Substitutions in a nanobody against a TerB family tellurite resistance protein

The nanobody covers a surface of helices and loops on a TerB family tellurite resistance protein from Pectobacteriaceae. One part of this surface is a loop and adjoining helix rich in acidic residues, and another is a helical patch of small and aromatic side chains. Every structure and every effect on binding described here is computed rather than measured.

Target sequence: MSDANLKYAALVGLLSSLDDNVVTDEEYELIKNRNINNDVEQEDIIELIVIPWFKEYSFDAKGKVMQSLELAINNSNLDDVFNQVDFVFNCEVLDKKNFLVRIKSALDKYI

Starting nanobody: EVQLVESGGGLVQPGGSLRLSCAASGFTFSDYPMSWVRQAPGKGLEWIGRIRGSGDTKYNPSLKSLVTISRDNSKNTLYLQMNSLRAEDTATYYCARRDVIDPVFTIIWGQGTTVTVSS

Predicted structure:
């Protein structure tokens, strides 16, 4: 496992809430018609799927996620992180950094 | 407690077929996508495919013509049908479900069932 995998492991875990092998059918029905690259719909996906997962994490796990997220936002190449998740979306996340910034902003309310 | 138990492995000749089963308990089976993964001796894990509760499937492109994943939600059972087996398909086969308890990736596995393809 690369050094990049180790420092981003907690973030990869959170993003796996959107993994095609993980998303339940009920969760999929909530987001299947939303475009991850549309600003409002991206915020909806974060609120409907990512936030409920994060809220179930322990205090220590939440801290690791936030630390991992800070490191990733400051990285110029996010492919090492995003390629570890087989996202349920039929398209690529185009602005990976902005997606992470929005996730961080949403998660700040629950720490 | 979530449990996954694979069965149906064994010795099979090249060109043969085999159907593996995975009995699931401890969770609402029909709500979860389920995956098959294999590990050949001395090699890393290879993803075979996944199936949603609805029956919708997605496969590793290199294996798509050789395998069929199905499920019976009334029996909490996942299946892997393998055809035209080759020596390189010798592996331990696992059914898997991702676990959401820890932000580090955790996968719930069965003990695996071993398939040996040999003449």
């Amino acid at each position: 496992m690369s050094d990049a995998n180790l420092k981003y492991a907690a973030l990869v875990g959170l993003l796996s809430s959107l993994d095609d092998n993980v998303v339940t059918d009920e969760e999929y029905e909530l987001i299947k018609n939303r475009n991850i690259n549309n600003d409002v719909e991206q915020e909806d996906i974060i609120e409907l799927i990512v936030i409920p997962w994060f809220k179930e994490y322990s205090f220590d796990a939440k801290g690791k996620v936030m630390q991992s997220l800070e490191l990733a936002i400051n990285n110029s190449n996010l492919d090492d992180v995003f390629n570890q998740v087989d996202f349920v979306f039929n398209c690529e996340v185009l602005d990976k950094k902005n997606f992470l910034v929005r996730i961080k902003s949403a998660l700040d309310k629950y720490i | 407690e979530v449990q996954l138990v694979e069965s149906g492995g064994g010795l099979v000749q090249p060109g043969g077929s085999l159907r593996l089963s995975c009995a699931a308990s401890g969770f609402t089976f029909s709500d979860y996508p389920m995956s098959w993964v294999r590990q050949a001796p001395g090699k890393g894990l290879e993803w075979i495919g996944r199936i949603r509760g609805s029956g919708d499937t997605k496969y590793n492109p290199s294996l798509k013509s050789l395998v069929t994943i199905s499920r019976d939600n009334s029996k909490n059972t996942l299946y892997l049908q393998m055809n035209s087996l080759r020596a390189e398909d010798t592996a331990t086969y696992y059914c898997a479900r991702r676990d959401v308890i820890d932000p580090v990736f955790t996968i719930i596995w069965g003990q695996g069932t071993t398939v040996t393809v040999s003449s």

Numbering is sequential along each chain, and residues belong to the binder unless labelled as the target's. At the start, CDR1 and CDR2 meet the target's D20 to D25 stretch, while CDR3 reaches the helices around target A10, W53 and V65. Each mutant is made from and compared with the working design, the best so far, and replaces it only if superior.

1. P33->A/I101->P is a poorer predicted binder than the starting design. In CDR1, P33 rests against target N21, V22 and V23, whereas I101 in CDR3 has no consistent partner. The mutant cannot be placed reliably, so lost packing cannot be told apart from a proline's restriction of the CDR3 backbone.

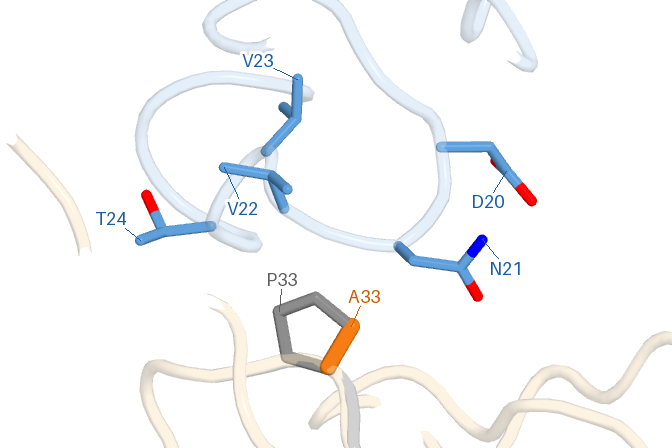
P33->A overlaid on the earlier pose near target N21, V22 and V23, with the old side chain gray, the new one orange and target residues blue. Each close-up shows one of several predicted models, with close polar atoms joined by dashes; a bond that most other predictions lack is treated as absent in the text.

2. G53->Y/S54->Y/V100->I is inferior by the score. The backbones of G53 and S54 in CDR2 hydrogen bond to target D25, and V100 in CDR3 touches target W53. Two aromatic rings may crowd the CDR2 turn, although the mutant's position is too uncertain to show this.

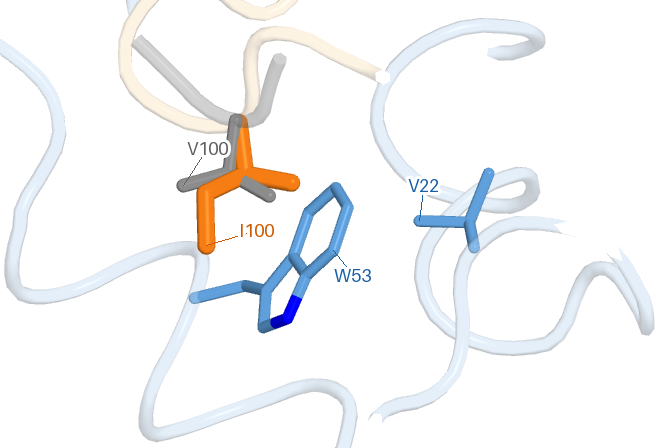
V100->I beside target V22 and W53.

3. P33->G/R52->N/F105->I gives a much poorer predicted binder, with no dependable model of the complex. R52 in CDR2 forms salt bridges with target D20 and D25 and hydrogen bonds to the target backbone, a role that short, neutral asparagine is unlikely to fill. The P33 ring also goes, as does the CDR3 phenyl ring lying against target V12 and S16.

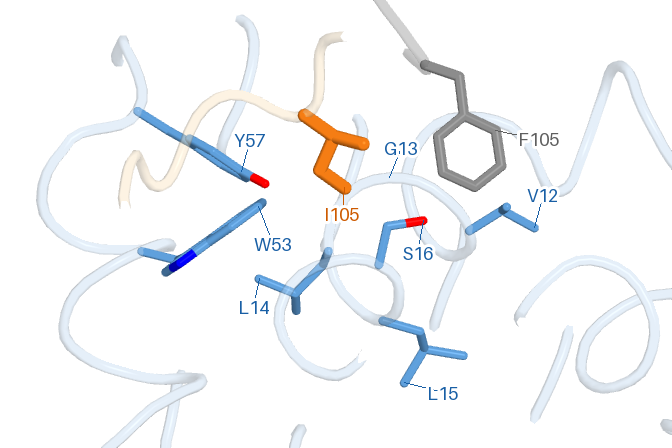
F105->I overlaid on the earlier pose near target V12, S16 and W53.

4. With P33->A/G53->Y/V104->I, the result is inferior by the score. P33 and G53 adjoin the target's acidic stretch, while V104 in CDR3 only grazes target A9. The new contacts are unresolved. Tyrosine at 53 again accompanies a loss, which suggests crowding without establishing it.

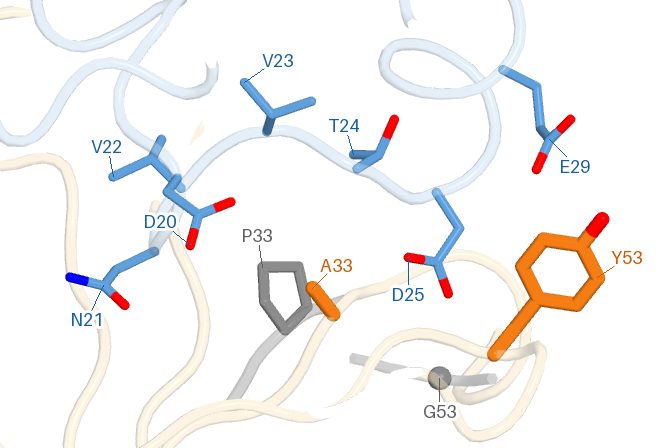
P33->A and G53->Y along target D20 to D25.

5. R50->H/R52->L is a far poorer predicted binder and has no well-defined placement. Both CDR2 arginines pair with target D20, and R50 also lies against target N21. Histidine is mostly uncharged and leucine is nonpolar, so the likely cost is the loss of positive charge facing an acidic loop.

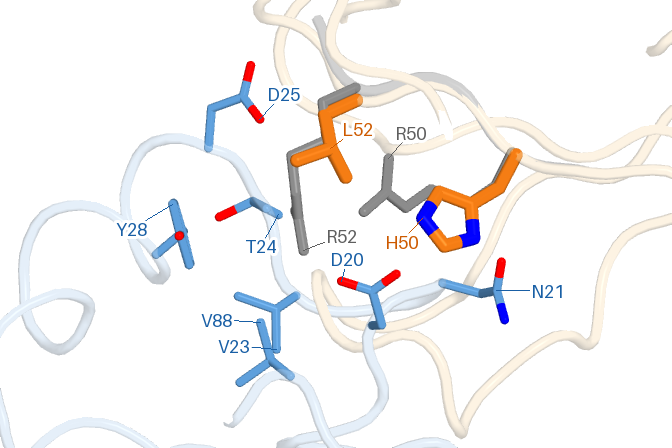
R50->H and R52->L overlaid on the earlier pose near target D20, N21 and D25.

6. D31->I/R98->L is a far better predicted binder and becomes the working design. Position 31 in CDR1 keeps its backbone hydrogen bond to target D25. In CDR3, R98 pairs with target D19 and touches target V22, whereas L98 lies against target N21. V100 gains target S16, and R52 gains target Y28 while losing its salt bridge to target D25. Removing a negative charge near an acidic surface may help, as may leucine's more compact shape, but the effects are not separated.

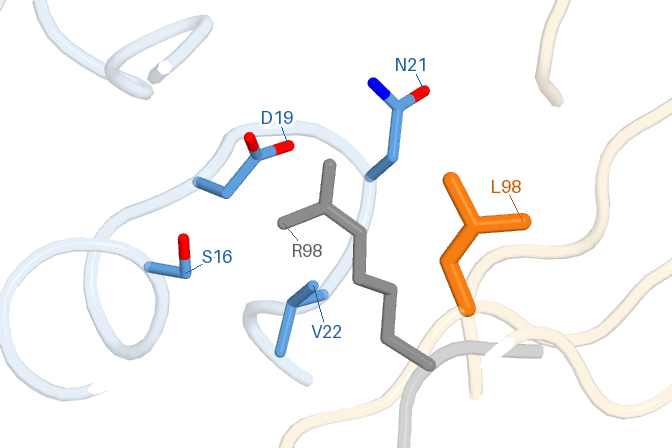
R98->L among target S16, D19, N21 and V22.

7. I31->N/P33->Y is markedly inferior by the score. I31 bonds to target D25 through its backbone, as asparagine could also do. Suspicion therefore falls on tyrosine, which may be too large for proline's place against target N21 to V23, though no trustworthy structure confirms it.

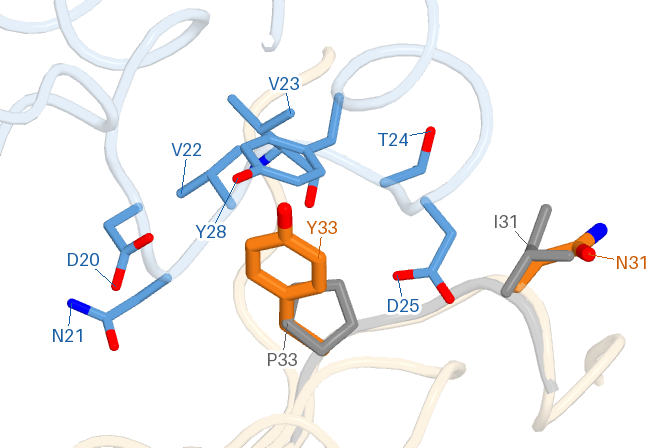
I31->N and P33->Y overlaid on the earlier pose along target N21 to D25.

8. R52->I/S54->K yields a much poorer predicted binder whose placement is uncertain. In the working design, R52 pairs with target D20, bonds to the backbone of target V23 and leans on target Y28. Isoleucine cannot supply those polar contacts, and a lysine at 54, beside target D25, apparently does not compensate.

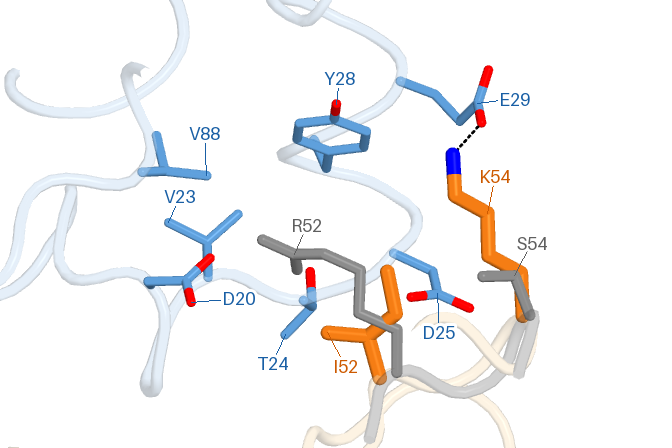
R52->I and S54->K near target D20, D25 and Y28.

9. P33->L/K58->H/D102->I is far inferior by the score. K58 in CDR2 forms salt bridges with target D20 and D86, and D102 in CDR3 hydrogen bonds to target S58. The substitutions probably weaken both sets of contacts while adding bulk at 33, but the mutant's interface cannot be modelled with confidence.

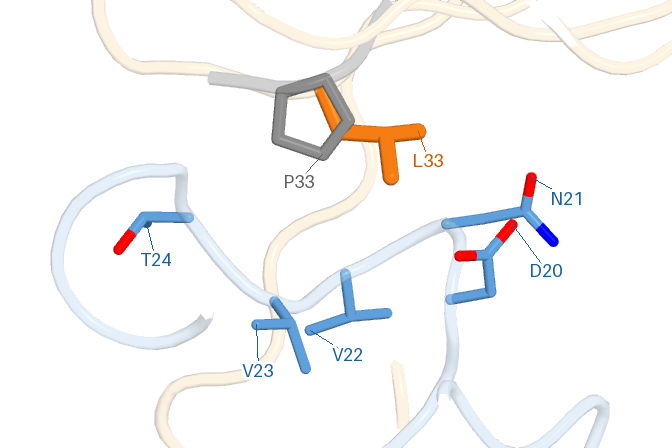
P33->L overlaid on the earlier pose beside target N21, V22 and V23.

10. P33->A/L98->N/P103->A is superior by the score, and all three substitutions are carried forward. A33 retains only target N21, which N98 touches as leucine did. In CDR3, A103 keeps target A10 and Y57 but gives up target G13, A61 and V65. Meanwhile D102 gains target A61, F105 gains target S16, and R52 loses its bond to target V23. These contacts do not readily explain the improvement, but alanine at 33 is evidently acceptable in this setting.

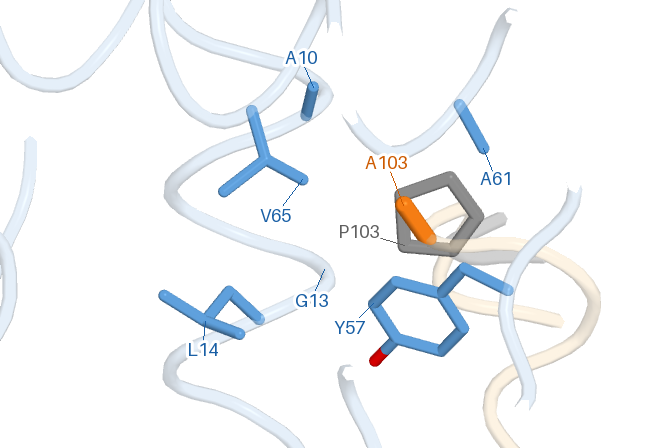
P103->A among target A10, Y57, A61 and V65.

11. A33->Q/R52->H/D99->F is a far poorer predicted binder. Q33 adds a hydrogen bond to the backbone of target N21, and position 99 in CDR3 remains marginal. H52 stays against target Y28 and bonds to target D25, but lacks arginine's salt bridge to target D20. The new hydrogen bonds seem unable to replace that charge pair.

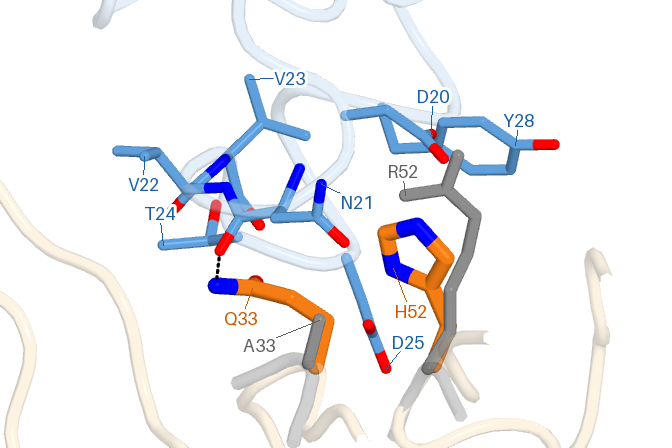
A33->Q and R52->H near target D20, N21, D25 and Y28.

12. S35->I/V100->I/D102->M proves greatly inferior by the score, and its new contacts cannot be assigned. S35 in CDR1 just brushes target N21, V100 fits against target G13, S16 and W53, and D102 bonds to target S58. Methionine is a poor hydrogen bond partner, and either isoleucine could overfill its site.

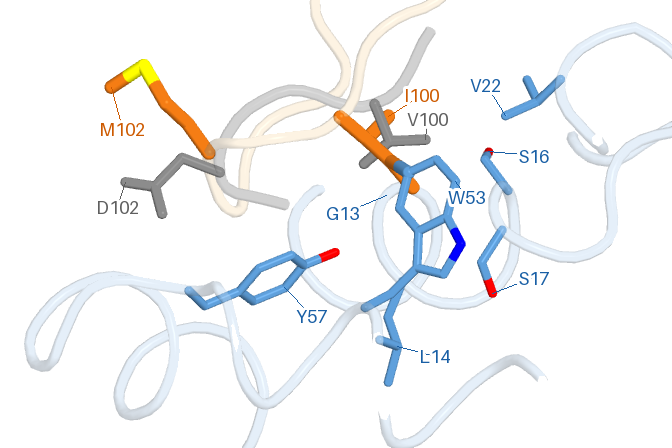
V100->I and D102->M with target G13, S16, W53 and Y57.

13. N98->R/D99->S/A103->P makes a much poorer predicted binder. R98 leaves target N21 for target V22 and W53 and a salt bridge with target E27. P103 recovers target A61 and V65, and S99 stays peripheral. However, A33 loses target N21, and V100 loses target G13 and S16. The long arginine may hold its neighbours away from the surface, consistent with mutant 6, where V100 gains contact as arginine is removed.

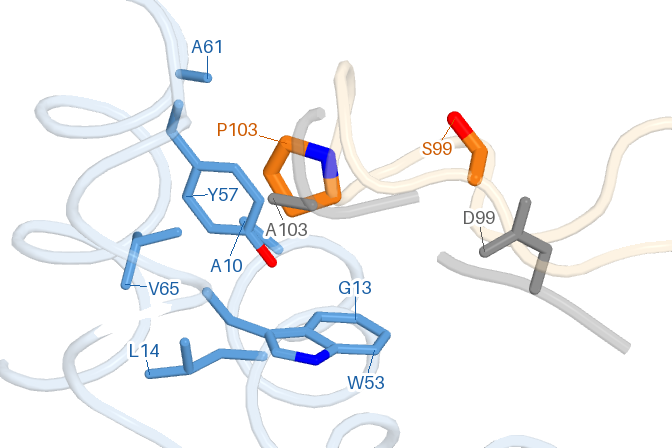
D99->S and A103->P with target A10, W53, Y57 and V65.

14. For S30->T/R50->N/D99->G, the outcome is far inferior by the score. Positions 30, in CDR1, and 99 hardly meet the target before or after. N50 hydrogen bonds to target D20 and N21 but cannot keep the salt bridge to the former. Although R52 gains bonds to the target backbone, charge at 50 appears hard to replace, and glycine may also loosen CDR3.

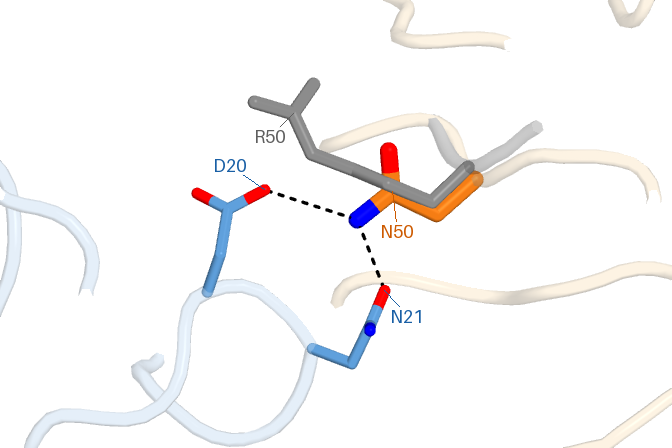
R50->N beside target D20 and N21.

15. I31->L/Y32->V/R52->S is a much poorer predicted binder, and the nanobody shifts on the target. L31 keeps the backbone bond to target D25 and adds contact with target E26, but V32 scarcely reaches target T24, on which tyrosine rests. S52 loses both target D20 and Y28. Shortening these two side chains plausibly removes support for the original orientation.

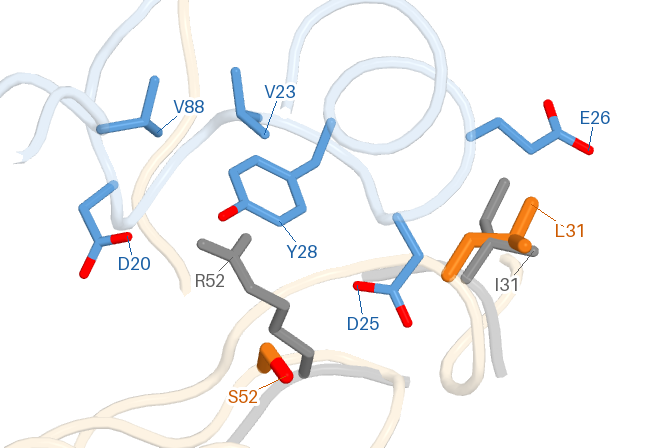
I31->L and R52->S near target D20, D25, E26 and Y28.

16. G53->S/N98->L/D99->T is a better predicted binder and is kept. S53 preserves the backbone hydrogen bond to target D25 and adds one from its hydroxyl, a small donor well suited to a carboxylate. L98 stays on target N21, and T99 remains marginal. Framework W47 gains a hydrogen bond and packing with target N21, and R52 settles against target D25, while A33 and F105 lose their packing. The serine is a plausible contributor, though it is not tested alone.

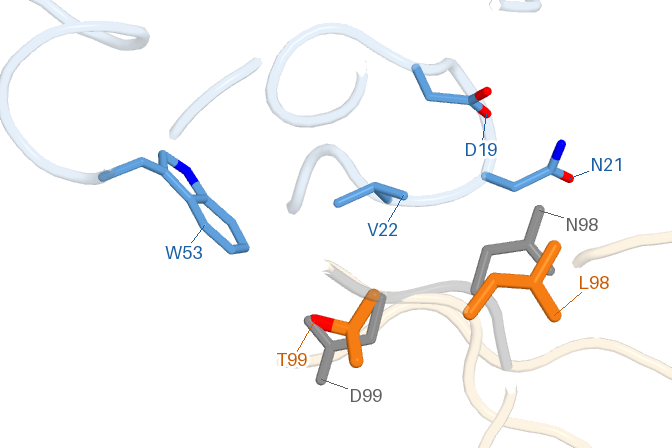
N98->L and D99->T near target D19, N21, V22 and W53.

The best design overall is mutant 16, which differs from the start by D31->I/P33->A/G53->S/R98->L/D99->T/P103->A. It is a far better predicted binder than the starting nanobody, and its interface is modelled with confidence.

Final sequence: EVQLVESGGGLVQPGGSLRLSCAASGFTFSIYAMSWVRQAPGKGLEWIGRIRSSGDTKYNPSLKSLVTISRDNSKNTLYLQMNSLRAEDTATYYCARLTVIDAVFTIIWGQGTTVTVSS

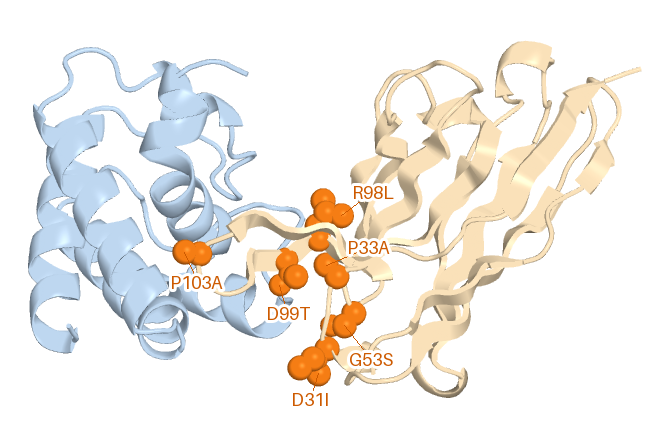
The whole final complex, with the target pale blue, the binder pale orange and side chains that differ from the start as orange spheres.

The predictions favor a positively charged CDR2, with R50, R52 and K58 around target D20 and K58 also reaching target D86. They favor serines at 53 and 54 to hydrogen bond with target D25, and W47 together with an uncharged residue at 98, leucine or asparagine, against target N21. Toward the helical patch, the preferred CDR3 places compact V100 on target G13, S16, W53 and Y57, polar D102 on target S58, and small A103 on target A10 and Y57.

The clearest thing to avoid is replacing R50 or R52, since every mutant that does so is a far poorer predicted binder. Large residues at 33, tyrosine at 53, arginine at 98, isoleucine at 100 and hydrophobic residues at 102 also appear disfavored, though each is judged only alongside other substitutions.